The target is an SgcJ/EcaC family oxidoreductase from Pseudomonadota.

Target sequence: MTARRRGMETRRYILSTVAAAASLWIATCAAESSVSSMTTPTADKAAILKTMSKYEAALNASSTADVIPLYSEDGVFMPPYKQAAIGTAALRRAYDAVFEAITLKVTFNVAEVVEMAPEWAFVRTTSAGTVTVHANEVKSAEANQELFILKKGPDGAWRIARYSFSSTNPPK

Starting minibinder sequence: SEEEKNDKKAIKEFLKVLKEHQKKMKKQGPNPWSYVAGFDELLDIADKLAVSEKQRKKLKKILKKGMKEFLKEQQQQ

Here is the predicted structure of the unmutated complex.
């Protein structure tokens, strides 16, 4: 039984008894704890935030190879002005085109993380920085708000299942 | 010679599609993500039209030059 349960009633989790209850009692508590802790809400949130940090780094590195593993196999990227890129092959093509056309230098701010189900979460972010268009070398402000739907894989990693963003730059 | 005729046909067809996409991008208004989308579509078309790596590089060079000129024109409006 974990100390973290102080905000909740802990009696249903307190199975510990005095020290001499040998290996069987300890193994039972360990097995129950092990099953319930394949991932915990704290560990899930940390894994989600790690994915967000890796995505920011991949964008700033202009690295399709670093982006693609962050998506689920059936992931969907929904940029403006273009139909969605669906699945690994289309995602690879879409991010290759992004990085060939522009360079992004952005920082993401995580506004909220909501675990909707054991294997599903959404993350709402804002981002800001610069974008450089390669064709004319023009650098300008880049600012967006983003919605990510993440799915937990069997390996415990949280991957982007759906991603959409819209600009927060003032209209010109 | 037959390669030269194929090159000229592919270039002519690509320039037509490039102009059509530039008209679409002009209607959407200037911003980097509209450019990315147009660039993405034109890269795909260049890959489909090219019959060789040499021709693919030539079409991509035409794309980059054409988009550079387009973006300069948009900035002057």
């Amino acid at each position: 039984m974990t100390a973290r349960r102080r905000g909740m009633e802990t009696r249903r989790y307190i199975l510990s008894t005095v020290a001499a209850a040998a290996s069987l009692w300890i193994a039972t508590c360990a097995a129950e704890s092990s099953v319930s802790s394949m991932t915990t809400p704290t560990a899930d949130k940390a894994a989600i935030l790690k994915t967000m940090s890796k995505y920011e780094a991949a964008l700033n590195a202009s690295s399709t190879a670093d982006v693609i593993p962050l998506y689920s196999e059936d992931g969907v990227f929904m940029p403006p002005y273009k139909q969605a890129a669906i699945g690994t092959a289309a995602l690879r093509r879409a991010y290759d085109a992004v990085f060939e056309a522009i360079t992004l230098k952005v920082t993401f701010n995580v506004a909220e993380v909501v675990e909707m189900a054991p294997e599903w979460a959404f993350v709402r972010t804002t981002s800001a920085g610069t974008v450089t268009v390669h064709a004319n070398e023009v650098k300008s402000a880049e600012a967006n708000q983003e919605l990510f739907i993440l799915k937990k894989g069997p390996d415990g990693a949280w991957r982007i299942a759906r991603y959409s963003f819209s600009s927060t730059n003032p209209p010109k | 010679s037959e390669e030269e005729k194929n090159d000229k046909k592919a270039i002519k067809e690509f320039l037509k599609v490039l102009k059509e996409h530039q008209k679409k991008m002009k209607k959407q208004g200037p911003n980097p993500w509209s450019y990315v989308a147009g660039f993405d579509e034109l890269l795909d078309i260049a890959d489909k039209l090219a019959v060789s790596e040499k021709q693919r590089k030539k079409l991509k060079k035409i794309l980059k030059k054409g988009m550079k000129e387009f973006l300069k024109e948009q900035q002057q409006q």

All structures and binding effects described here are computed predictions, and none has been measured.

The first candidate carries W33S in the binder's second helix. The tryptophan lies against target P80, Y81, V98, I102, L104, E142 and F165, and hydrogen-bonds to E142. Predicted affinity falls sharply, and the starting design remains the parent sequence. The variant cannot be placed on the target with confidence, which suggests that the indole anchors the complex, filling a largely hydrophobic site that serine is too small to occupy.

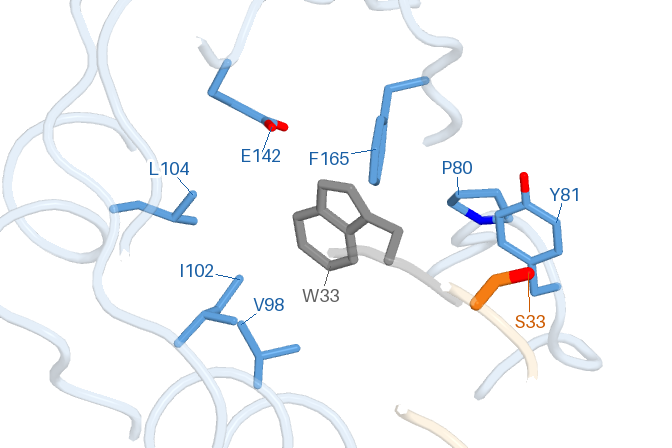
W33S is laid onto the earlier design's pose, with the old side chain in gray, the new one in orange, and target P80, Y81, V98, I102, L104, E142 and F165 in blue. Each close-up shows one of several predicted models, with close polar atoms joined by dashes; only those that persist from model to model count as bonds in the text.

D7E and L15E alter first-helix residues that have no stable contact with the target. When binding is examined, the prediction is a gain over the parent sequence, and both substitutions are carried forward. Neither glutamate engages the target, although binder K60 gains a salt bridge with target E100 and binder Q75 now rests on target V138. An indirect effect on the helices is possible, but neither substitution can be credited alone.

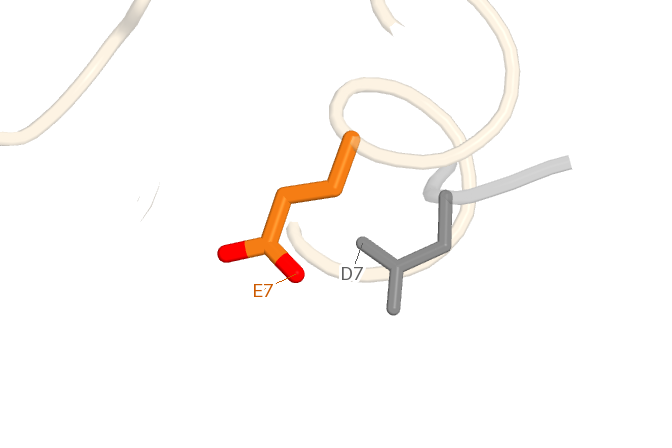
D7E is shown with no target residue near enough to be drawn.

D44E and Q75K change a second-helix aspartate that grazes target R93 and a third-helix glutamine lying on target N136 and V138. The pair is of interest because it is predicted to impair binding, and it is not kept. Binder E44 forms a salt bridge with target K82 and meets R93, and binder D40 also pairs with R93, but K75 only brushes V138. The added charge pairs may fail to repay the looser contact of the third helix.

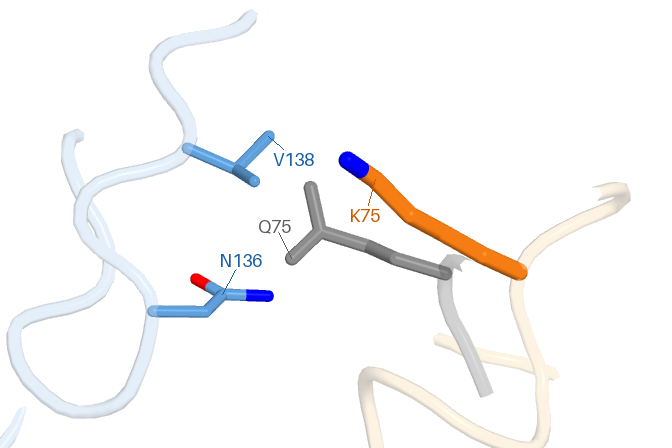
Q75K is shown with target N136 and V138.

N31K replaces a binder loop residue that rests against target Y81. The variant is classed as affinity-preserving in the prediction, and the parent sequence stands. The lysine scarcely reaches Y81, and binder W33 loses its packing against target E142, so neither contact appears decisive.

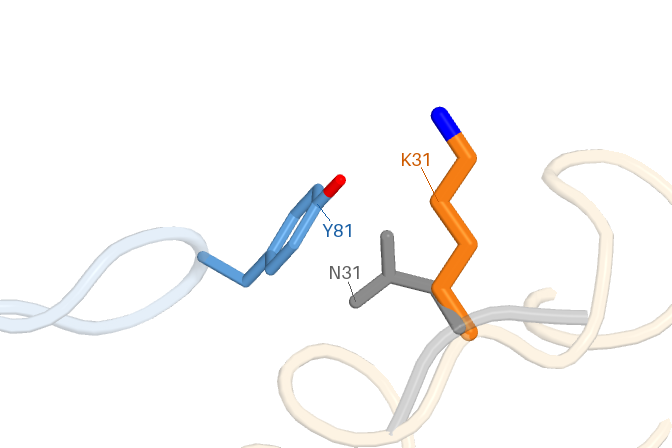
N31K is shown beside target Y81.

The next candidate combines D40F and L71I. In the second helix, D40 touches target A97 and forms a salt bridge with K82, while L71 in the third lies on target N136. Carrying both substitutions, the binder is expected to interact far more weakly than the parent sequence, which is retained. F40 spreads over target K82, R93, A94 and A97 without the salt bridge, and I71 still meets N136. The links from binder K60 to target E100 and from binder Q75 to target V138 disappear. The aromatic ring may be bulky enough to displace the binder, though its effect is not separated from that of L71I.

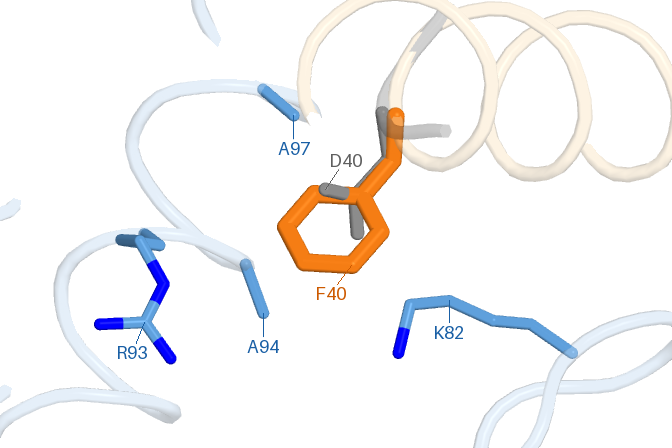
D40F is shown with target K82, R93, A94 and A97.

P32I substitutes the proline at the start of the second helix, which contacts target V131 and V133. Computed affinity rises, and the substitution joins the parent sequence. The isoleucine lies against target I102 and V131, while binder W33 gives up packing on target Y81 and E142, and binder Y35 on target A101. A branched aliphatic side chain plausibly suits these nonpolar strand residues well enough to outweigh the losses.

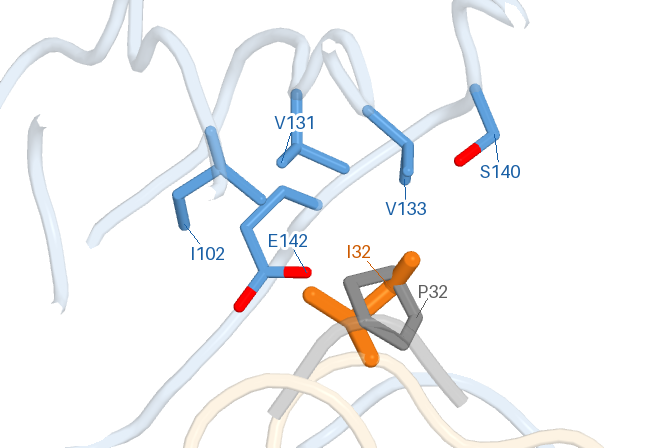
P32I is shown with target I102, V131, V133, S140 and E142.

D40A shortens the second-helix aspartate that lies against target K82 and A97. Binding of this variant is modelled as a gain over the parent sequence, and the alanine is adopted. It keeps contact with K82, which binder A37 now touches as well. Removing a carboxylate that is costly to desolvate may let this part of the helix settle more favorably.

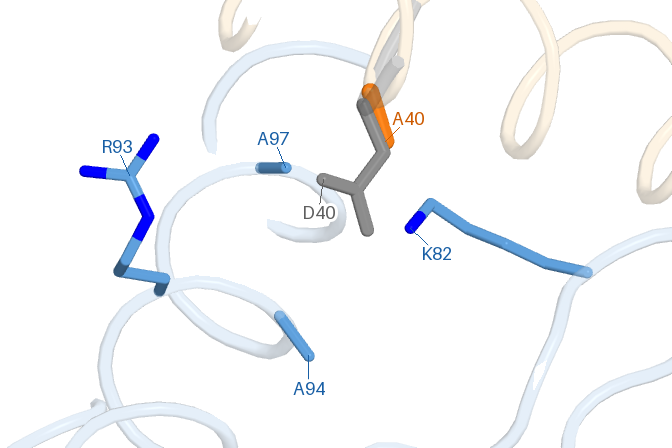
D40A is shown with target K82, R93, A94 and A97.

Y35M and Q75Y alter a second-helix tyrosine resting on target V133 and a glutamine that, in the current parent sequence, has no persistent target contact. The combination merits attention because it is predicted to impair binding severely, and it is discarded. M35 still meets V133 and Y75 grazes target N136, so the contacts do not explain the size of the loss. A flexible methionine may be a poor replacement for the rigid ring, but either substitution could be responsible.

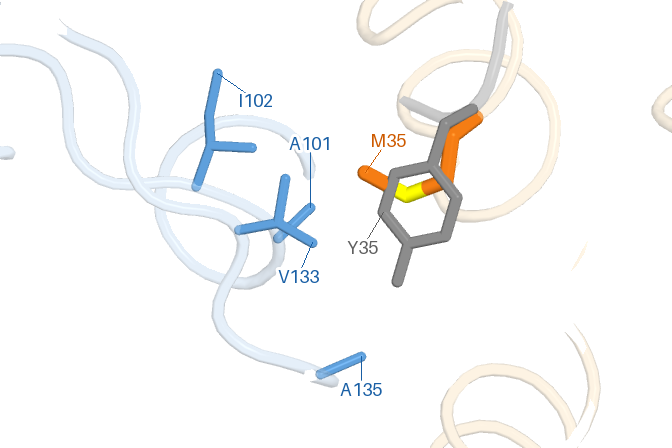
Y35M is shown with target A101, I102, V133 and A135.

L43V and L71V shorten two binder leucines, the first against target A97 and E100 and the second against target N136. The prediction marks this variant as affinity-lowering, and both leucines stay. V43 retains only a glancing contact with E100, whereas V71 meets target A135 and N136. Binder W33 trades packing on target V98 for E142, binder D44 pairs with target K82, and binder A37 and K68 leave target K82 and A135, respectively. Valine's shorter reach and lower helix propensity could both contribute.

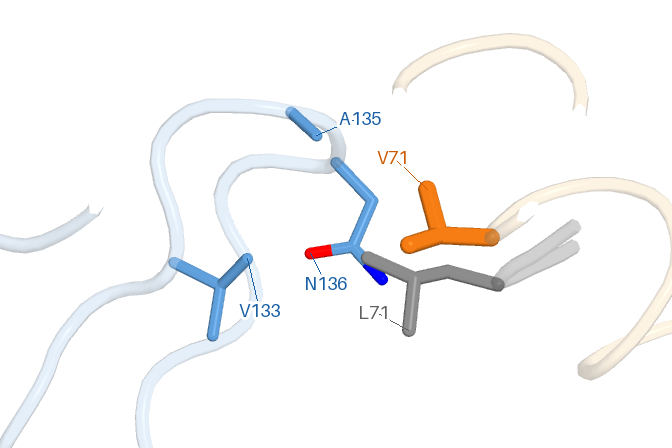
L71V is shown with target V133, A135 and N136.

Q75E places a negative charge near the end of the third helix, where the glutamine has no lasting hold on the target. Predicted affinity stays about level, and the parent sequence is unchanged. The glutamate only skims target N136 and V138, consistent with a peripheral position that offers it no charged partner.

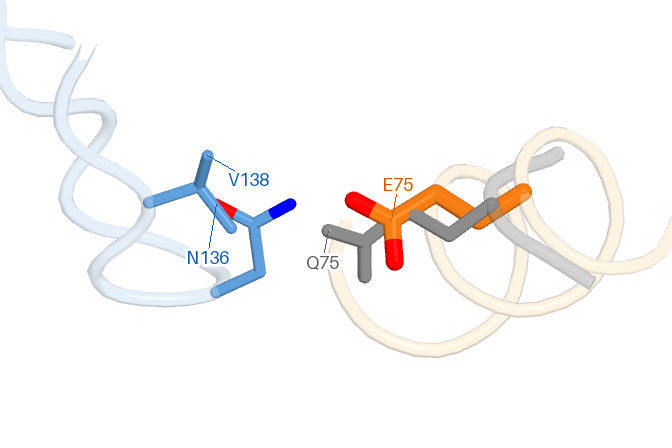
Q75E is shown with target N136 and V138.

D44E now appears alone, lengthening the aspartate that lightly touches target R93. Examined for binding, the candidate shows approximate parity with the parent sequence in the prediction and is not adopted. E44 again forms a salt bridge with target K82. Such a pair probably earns little at the rim of the interface, where water competes for both charges.

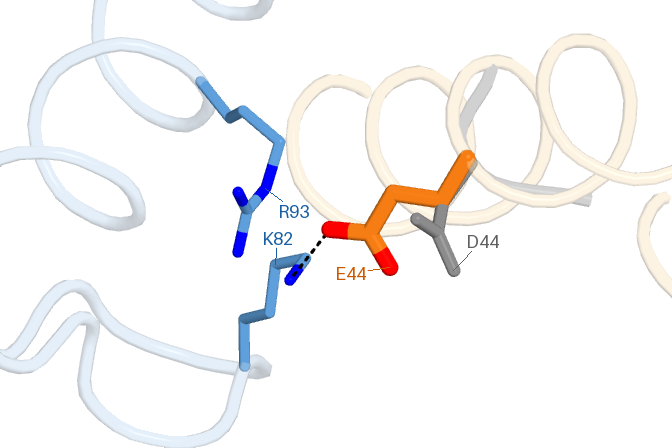
D44E is shown with target K82 and R93.

K64R exchanges a third-helix lysine that both lies against target E100 and forms a salt bridge with it. The substitution is worth noting because it leaves computed binding essentially unmoved, and the lysine stays. Arginine preserves the salt bridge without the packing, suggesting that charge matters more here than exact shape.

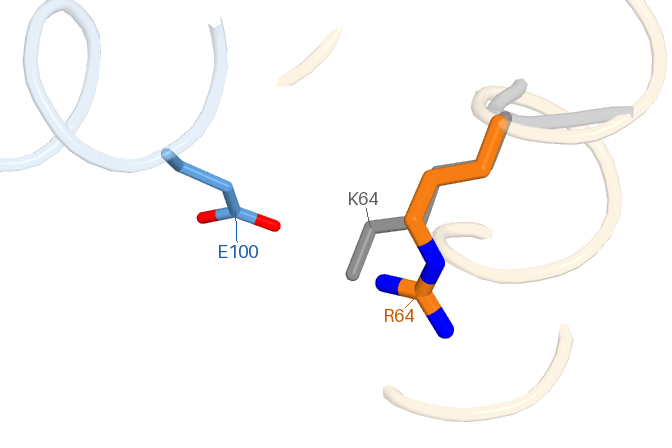
K64R is shown with target E100.

Y35F and V36L change neighbors in the second helix, where the tyrosine contacts target V133 and the valine sits against target V98 and I102. The variant is classed as strongly affinity-lowering in the model and is set aside. F35 keeps V133, but L36 holds only I102. Binder W33 loses target V98 and I102 while regaining packing on E142, and binder A37 leaves target K82. The longer leucine may pry the anchor from its hydrophobic seat, although a cost from losing the tyrosine hydroxyl cannot be excluded.

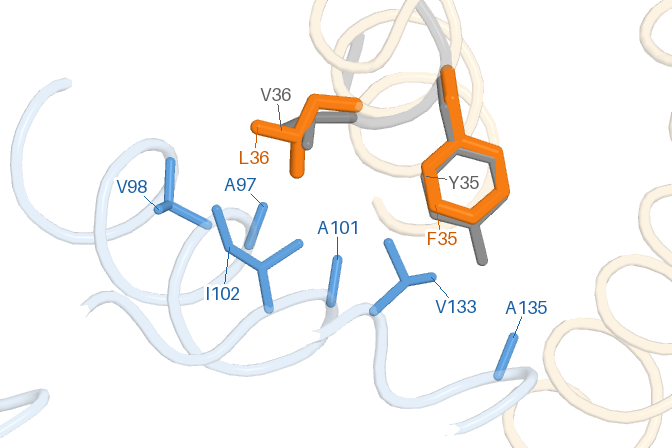
V36L and Y35F are shown with target A97, V98, A101, I102, V133 and A135.

A37L enlarges a second-helix alanine that sits against target Y81 and K82. With this substitution, the binder's predicted interaction is far weaker than that of the parent sequence, so alanine is retained. The leucine contacts target P79, P80 and K82 but not Y81. Binder A40 loses K82, and binder W33 gains packing on target E142. The helix seems to approach this target loop too closely to accommodate a large side chain without shifting.

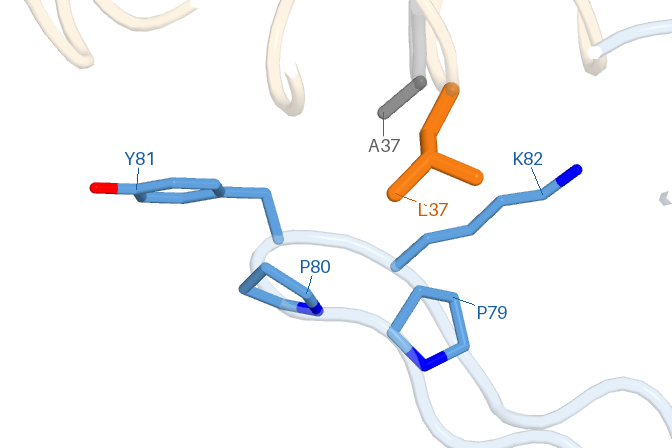
A37L is shown with target P79, P80, Y81 and K82.

Q28N shortens a first-helix glutamine lying on target Y81. Modelled affinity is roughly flat, and the substitution is not taken up. Asparagine still reaches Y81, while binder E41 gains contact with target K82 and binder K64 loses its packing on target E100. Either amide appears adequate beside the aromatic ring.

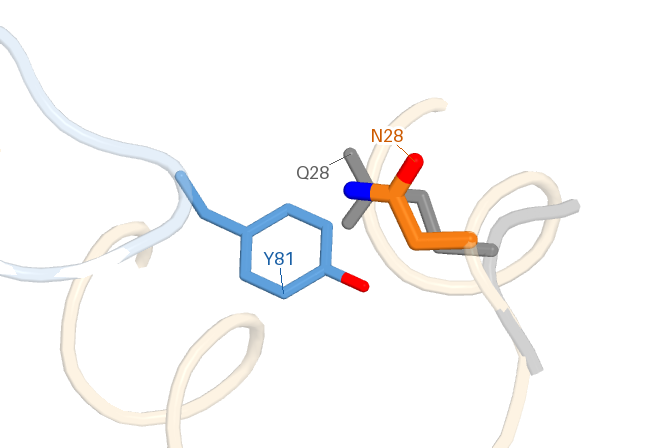
Q28N is shown beside target Y81.

D47H replaces a second-helix aspartate with no consistent target contact. The computed result for binding is near parity with the parent sequence, which stands. Histidine likewise stays clear of the target. Binder D44 gains a salt bridge with target K82 and binder K60 comes against target E100, but these contacts seem to add little.

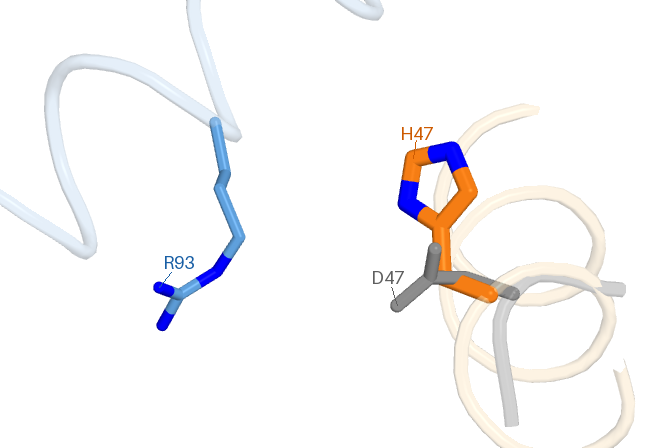
D47H is shown with target R93.

A40I puts a branched side chain in place of the alanine touching target K82. The candidate is informative because expected binding hardly changes, and alanine is kept. I40 reaches target K82, A94 and A97. Binder I32 gains target V133, and binder Y35 meets target A101 and hydrogen-bonds to its backbone, while binder W33 and A37 lose target V98 and K82, respectively. Gains and losses may cancel, and the tolerance of isoleucine suggests that D40A helped by removing charge more than by reducing size.

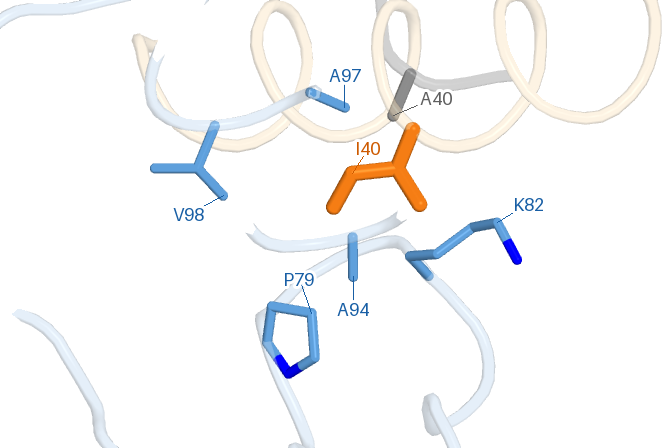
A40I is shown with target P79, K82, A94, A97 and V98.

K64Q and L71Q alter the third helix at the lysine paired with target E100 and the leucine resting on target N136. Carrying both, the binder is predicted to hold the target far more weakly than the parent sequence does, and neither is kept. Q64 makes no stable contact and Q71 only grazes target A135 and N136, although binder D44 gains a salt bridge with target K82. The helix probably loses electrostatic and nonpolar support together, in proportions that this candidate cannot resolve.

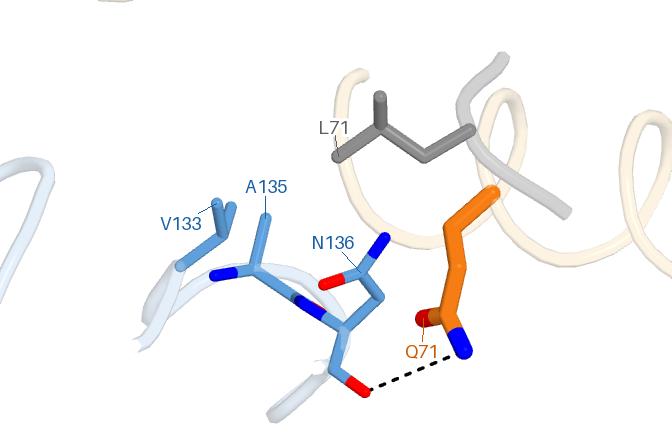
L71Q is shown with target V133, A135 and N136.

The best design overall carries D7E, L15E, P32I and D40A. It is predicted to bind far better than the starting design, and its interface is modelled with confidence.

Final sequence: SEEEKNEKKAIKEFEKVLKEHQKKMKKQGPNIWSYVAGFAELLDIADKLAVSEKQRKKLKKILKKGMKEFLKEQQQQ

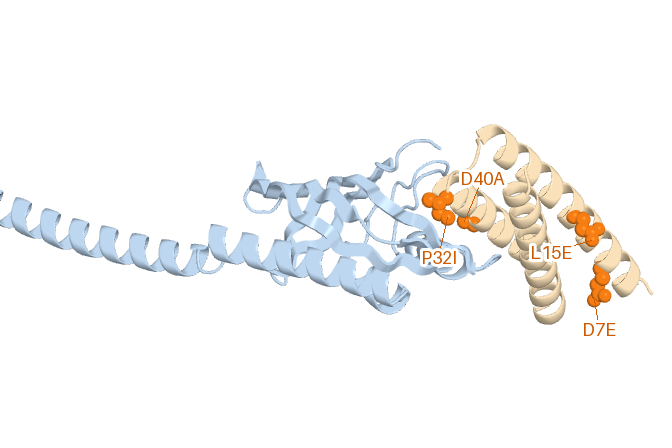
The whole final complex is shown with the target in pale blue, the binder in pale orange, and side chains that differ from the start as orange spheres.

The predictions favor a binder whose second helix presents a closely fitted nonpolar face. At its center, W33 lies among target P80, V98, I102, L104 and F165 and hydrogen-bonds to E142. Beside this anchor they favor isoleucine at binder position 32, against target I102 and V131, and a small residue at 37, against target Y81 and K82. Binder position 40 suits alanine or isoleucine in place of aspartate. Binder Y35, V36 and L43 are best retained, as are a positive charge at 64 facing target E100 and leucine at 71 facing target N136, although the losses at these positions all come from paired substitutions. The glutamates at binder positions 7 and 15 are favored as a pair, apparently indirectly.

The predictions disfavor shrinking the anchor to serine, crowding the target loop from binder position 37 and, less certainly, adding bulk at 36, an aromatic ring at 40 or glutamines at 64 and 71. Extra salt bridges from binder position 44 bring no computed benefit, so the fit of the hydrophobic center appears to matter more than added charge pairs at its rim.